Mutating a nanobody against a Shewanella STAS domain-containing protein

The target is a STAS domain-containing protein from Shewanella: MAVQVERKANFLILTFSDELNIFTVREHWEVLMALRGEPVSQLLVDVSAVTDLDTAGIQLLAWFCHQLPVEESRQFLGGDNPVVSRLVTLFSPEAPSLAAWLGNQETQ

The starting nanobody, numbered sequentially along its chain: QVQLVESGGGLVQPGGRLRLSCAASGFTSNSYLMQWYRQSPGTERELVAAILSSGTILDYGDSVKGRFTISRDNAKTTVYLEMNSLKPEDTATYYCSAYVGARDYWGRGTQVTVSS

Predicted complex (target, then binder):
Amino acid sequence: MAVQVERKANFLILTFSDELNIFTVREHWEVLMALRGEPVSQLLVDVSAVTDLDTAGIQLLAWFCHQLPVEESRQFLGGDNPVVSRLVTLFSPEAPSLAAWLGNQETQ
Amino acid sequence: QVQLVESGGGLVQPGGRLRLSCAASGFTSNSYLMQWYRQSPGTERELVAAILSSGTILDYGDSVKGRFTISRDNAKTTVYLEMNSLKPEDTATYYCSAYVGARDYWGRGTQVTVSS
């Protein structure tokens, strides 16, 4: 299922559910491309309902964090999701949270 | 089974103050979004404030900025809304809401009435 986009008053929520992997990244990418160029004040990315995540999925998240201008903050729900934390720990033992890992990838 | 229970509503004079509480239970994640909404009869619900379980504040509604403060006590799993300088326009049912895992959870609401 493609990523769900919900616009609250002053922040945007992106919710990934089920598979975020090589088989689904195209669907997600098409939705995320439509958001490109729309500046937001705050962004909340929810990965708490993801049941399958691979390298392609996490690279999509890193790519999108680079593409969307966010004026105030970018935050994550579900960094403690074992599916997510296990993969982050495997590829980056010194930065064991999703937020820290994505921050390093953005070269901010 | 997530449960959200609001308390602290009541009748207060203009210029007064109230503190609302939202006690949360039943979460399986320690990362979730908590929100306060309010609704007056004949209007749509409006976001009042939003805070993450980390303590990061995401938003205050424009009409309450500078007067209301959202905070949380993770040990008690409780979110607060401190309301100062209350105006008759703040009269509404205030709802606590939680968001995680593509689901919204709602409390039953607590009434706040600001009147002479």

All structures and binding outcomes here are computational predictions, and none has been measured.

Round 1. Changing the binder's Y to L at position 99, in CDR3, brings a large loss in predicted binding. Y99 rests against the target's I13 and D46 and hydrogen bonds to its T15, whereas the leucine variant has no reliable pose. Leucine is hydrophobic but lacks both a ring and a polar group, and either may matter here.

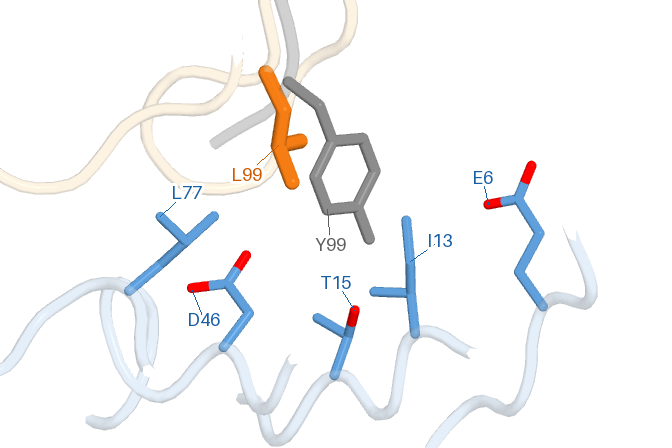
Y to L at position 99, overlaid on the earlier pose near target I13, T15 and D46, with the old side chain gray, the new one orange and target residues blue. These views use one predicted model apiece and draw its polar contacts as dashes; only those that persist from model to model count as bonds in the text.

Round 2. Predicted binding after Y to N at position 99 is far worse than that of the current lead, still the starting design. The tyrosine's contacts again give way to an uncertain pose. Asparagine can form hydrogen bonds, so polarity alone seems insufficient without a ring's reach and flat surface.

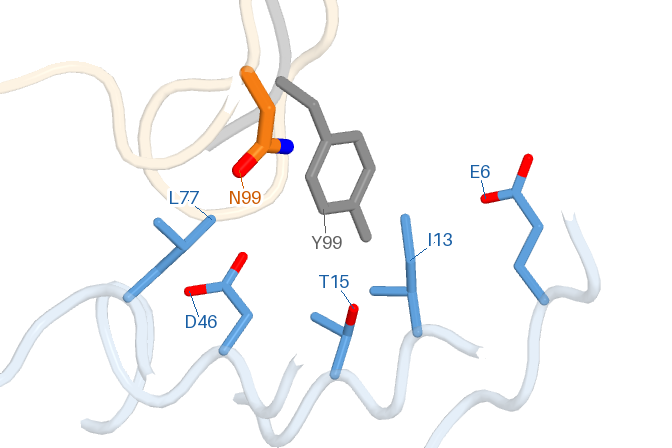
Y to N at position 99, overlaid on the earlier pose near target I13, T15 and D46.

Round 3. Following Q to F at position 35, in CDR1, the complex shows severely impaired binding in the model. Q35 only grazes the target's K8 and F11, yet the variant cannot be placed with confidence. A rigid ring may not fit where the flexible, polar glutamine does.

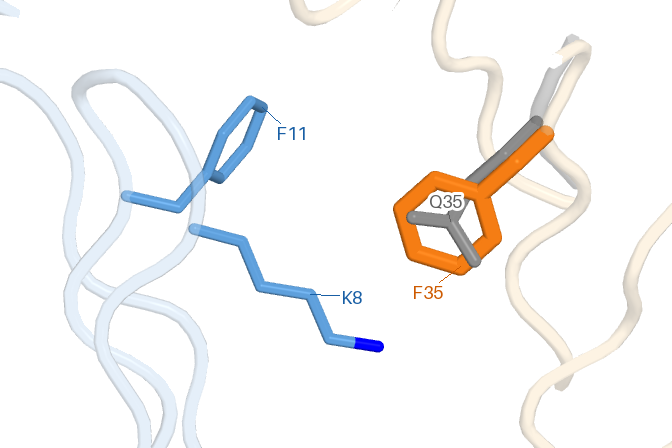
Q to F at position 35, beside target K8 and F11.

Round 4. The variant with A to Y at position 102, in CDR3, is predicted to be a much weaker binder than the current lead. A102 lies close to the target's Q4, T15, S17 and D46, touching them lightly, and tyrosine leaves no dependable pose. What looks like room to fill may only accommodate a small residue.

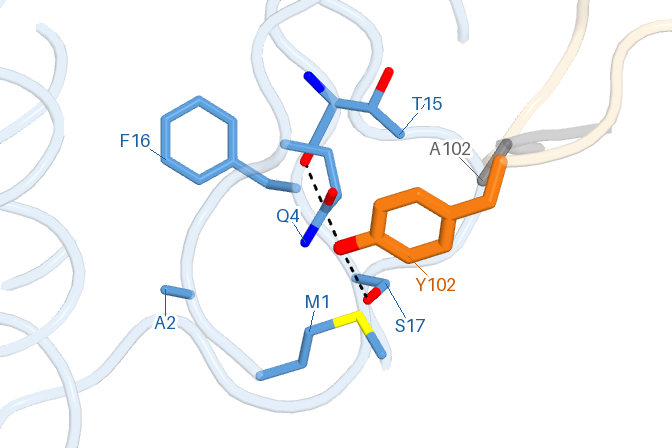
A to Y at position 102, near target Q4, T15 and S17.

Round 5. Changing Y to H at position 99 yields a gain in predicted binding. The tyrosine's packing on target I13 and D46 and its bond to T15 are replaced by a hydrogen bond to D46. Histidine combines a flat ring with nitrogens that can donate to a carboxylate. Taken with leucine and asparagine, this suggests that the site prefers a polar aromatic residue. The H99 design becomes the current lead.

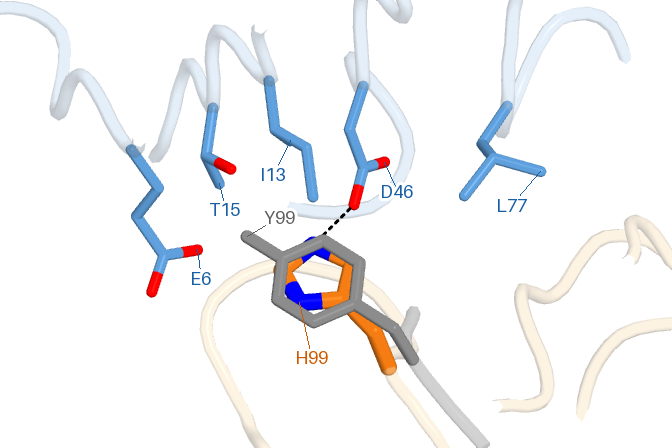
Y to H at position 99, near target I13, T15 and D46.

Round 6. Modelled binding after S to F at position 29, in CDR1, falls far below that of the current lead. In that lead S29 just brushes the target's D80, and with phenylalanine no convincing pose emerges. A bulky ring may be hard to accommodate beside this acidic loop residue, though so faint a contact explains little.

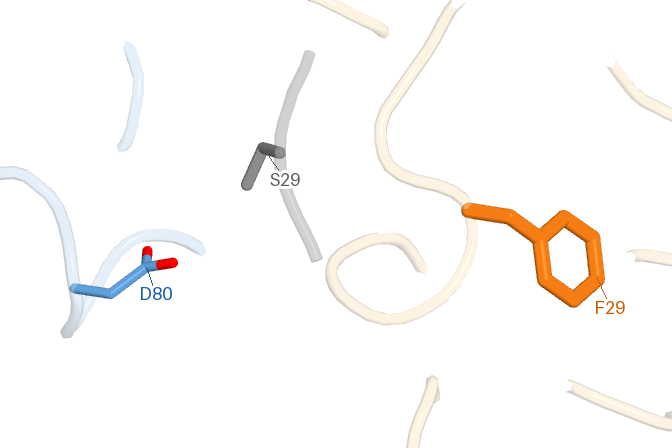
S to F at position 29, overlaid on the earlier pose near target D80.

Round 7. With L to F at position 52, in CDR2, the complex is expected to bind far less well. L52 sits against the target's L44, Q75 and L77, while the F52 variant has no trustworthy pose. Both side chains are hydrophobic, so size or shape is the likely problem on this stretch of strands.

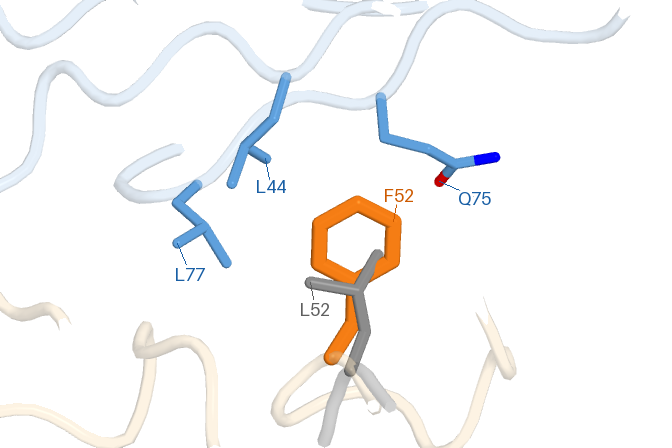
L to F at position 52, facing target L44, Q75 and L77.

Round 8. The variant with L to A at position 58, in CDR2, is a weaker predicted binder than the current lead. L58 packs against the target's F11 and bonds to Q42 through its backbone; alanine merely skims Q42. Elsewhere, binder Y37 loses its hydrogen bond to target K8, and binder A50 leaves F11. Binder L47 and I57 gain packing on target A9 and Q75, respectively, and binder D104 forms a salt bridge with K8. These gains apparently cannot make up for the losses, including the hydrophobic cover on F11.

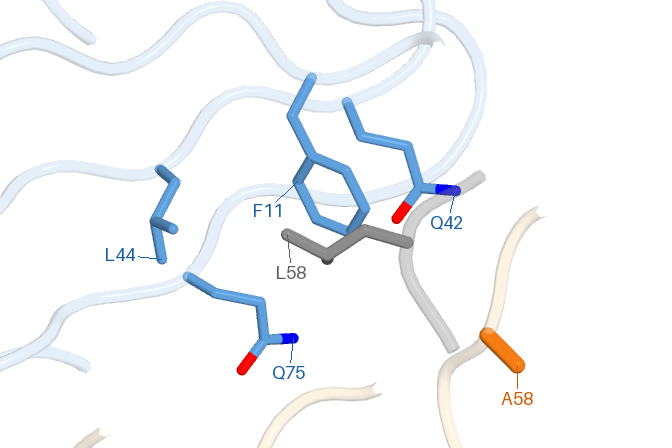
L to A at position 58, near target F11 and Q42.

Round 9. Changing S to L at position 29 makes no real difference to predicted binding. The faint contact with target D80 disappears, and leucine finds no lasting partner, although binder H99 now packs against target T15. The position seems to tolerate a medium-sized side chain without profiting from it. The current lead keeps S29.

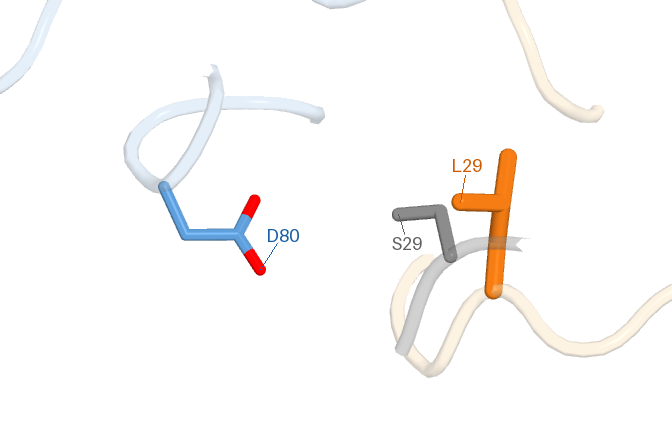
S to L at position 29, near target D80.

Round 10. Computed binding after Y to I at position 32, in CDR1, is worse than that of the current lead. Both residues make only glancing contact with the target's L77, so the contacts do not explain the drop. The aromatic ring may help to shape the binder's own loop.

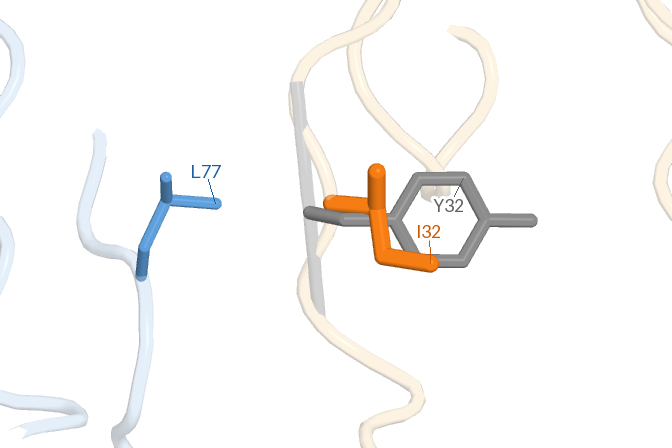
Y to I at position 32, near target L77.

Round 11. Following Y to G at position 32, the complex shows impaired binding in the prediction. Glycine still grazes target L77, but the neighboring binder residue S31 stops packing against it. Removing the side chain may loosen CDR1, which fits a supporting role for the ring.

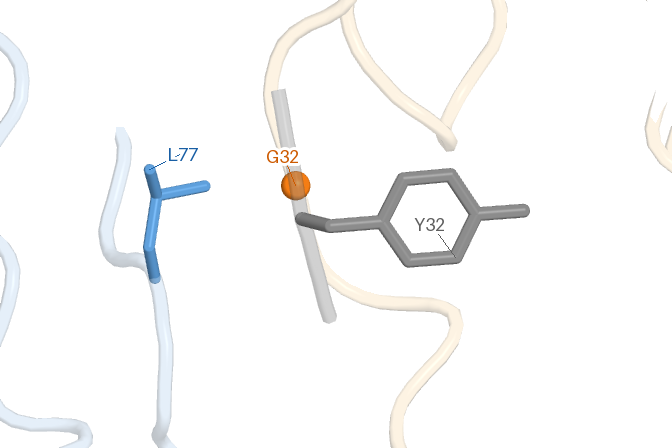
Y to G at position 32, near target L77.

Round 12. The variant with S to R at position 29 is expected to bind more weakly than the current lead. Arginine could in principle pair with the target's D80, which serine lightly touches, but it makes no persistent target contact. Binder S31 also loses its packing on target L77 and its hydrogen bond to the G78 backbone. With leucine tolerated and phenylalanine not, the largest side chains may disturb this loop.

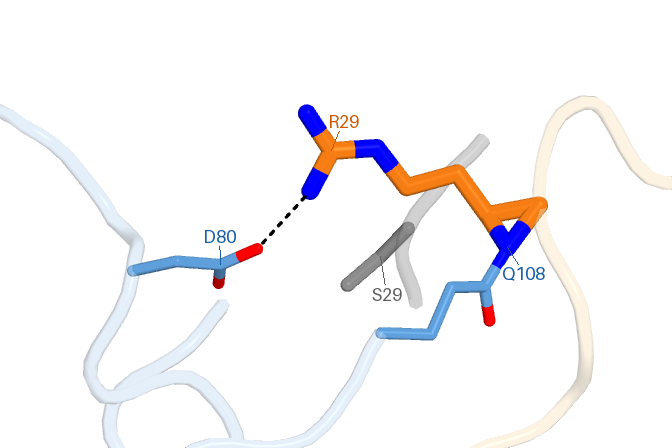
S to R at position 29, with target D80 and Q108.

Round 13. Changing Y to W at position 32 produces a gain in predicted binding. Contact with target L77 remains marginal, and hydrogen bonds are lost from binder Y37 to target K8 and from binder D59 to the target's N10 backbone. The contacts therefore do not account for the gain, but all the variants here are consistent with a large aromatic residue bracing CDR1. W32 joins H99 in the current lead.

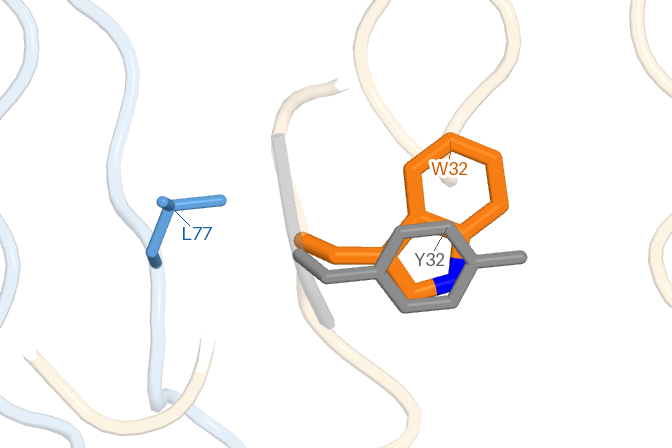
Y to W at position 32, near target L77.

Round 14. Predicted binding after T to I at position 56, in CDR2, is on par with that of the current lead. Isoleucine packs against the target's Q75, which threonine scarcely reaches. A nonpolar contact with this polar residue seems to add little, and T56 stays.

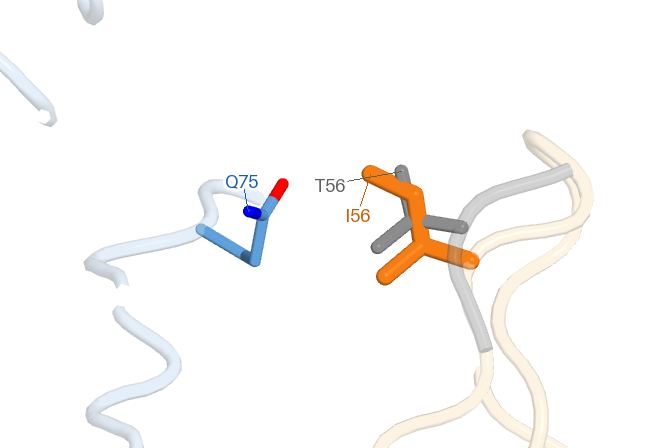
T to I at position 56, beside target Q75.

Round 15. Following L to V at position 52, the modelled complex shows improved binding. Valine preserves the packing on target L44 and Q75. Meanwhile, binder N30 packs against target D80, binder L47 meets target F11, and binder Y37 regains its bond to target K8. Given the result with phenylalanine, a smaller hydrophobic residue probably lets the surfaces settle together more closely. V52 is carried forward.

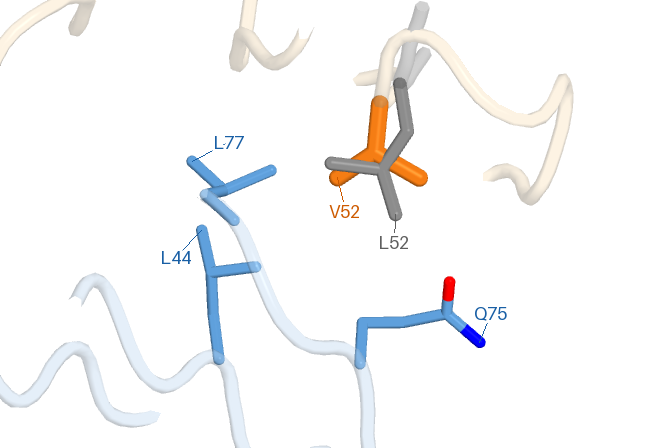
L to V at position 52, facing target L44, Q75 and L77.

Round 16. The variant combining N to R at position 30, in CDR1, with G to R at position 101, in CDR3, is predicted to be a stronger binder than the current lead. R30 keeps the backbone hydrogen bond to target D80 but loses the asparagine's packing there. Where G101 hardly touches the target's S48 and A49, R101 packs against both and hydrogen bonds with S48, using its own backbone as well as reaching that of S48. Arginine's long, polar-tipped side chain plausibly suits this loop, but neither mutation is tried alone, so neither can take the credit. Both are kept.

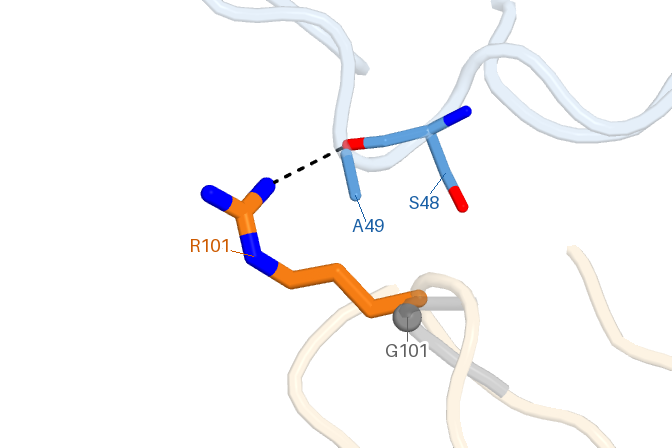
G to R at position 101, beside target S48 and A49.

The best design overall carries R30, W32, V52, H99 and R101. It has a confidently modelled interface and is predicted to bind far better than the starting nanobody.

Its sequence is: QVQLVESGGGLVQPGGRLRLSCAASGFTSRSWLMQWYRQSPGTERELVAAIVSSGTILDYGDSVKGRFTISRDNAKTTVYLEMNSLKPEDTATYYCSAHVRARDYWGRGTQVTVSS

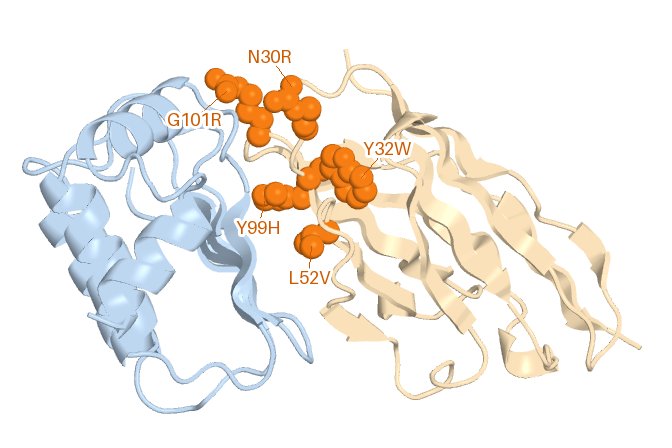
The final complex, with the target pale blue, the binder pale orange and side chains that differ from the start shown as orange spheres.

For this target, the predictions favor hydrophobic side chains of moderate size over F11 and L44. Binder L47, A50 and L58 cover F11, while L33 and V52 cover L44; position 58 does better with leucine than alanine, and position 52 does best with compact valine. Polar contacts surround this core: binder Y37 bonds to target K8, D59 to N10, S54 and T56 to Q75, and S29 and the R30 backbone to D80.

In CDR3, the predictions favor a polar ring at position 99, ideally histidine facing target D46, and a small residue at 102. Arginine at 101, against target S48 and A49, is supported only together with arginine at 30. In CDR1, they favor a large aromatic residue at 32, despite its slight target contact. They disfavor bulky rings at binder positions 29, 35, 52 and 102, arginine at 29, and loss of the ring at 32 or 99.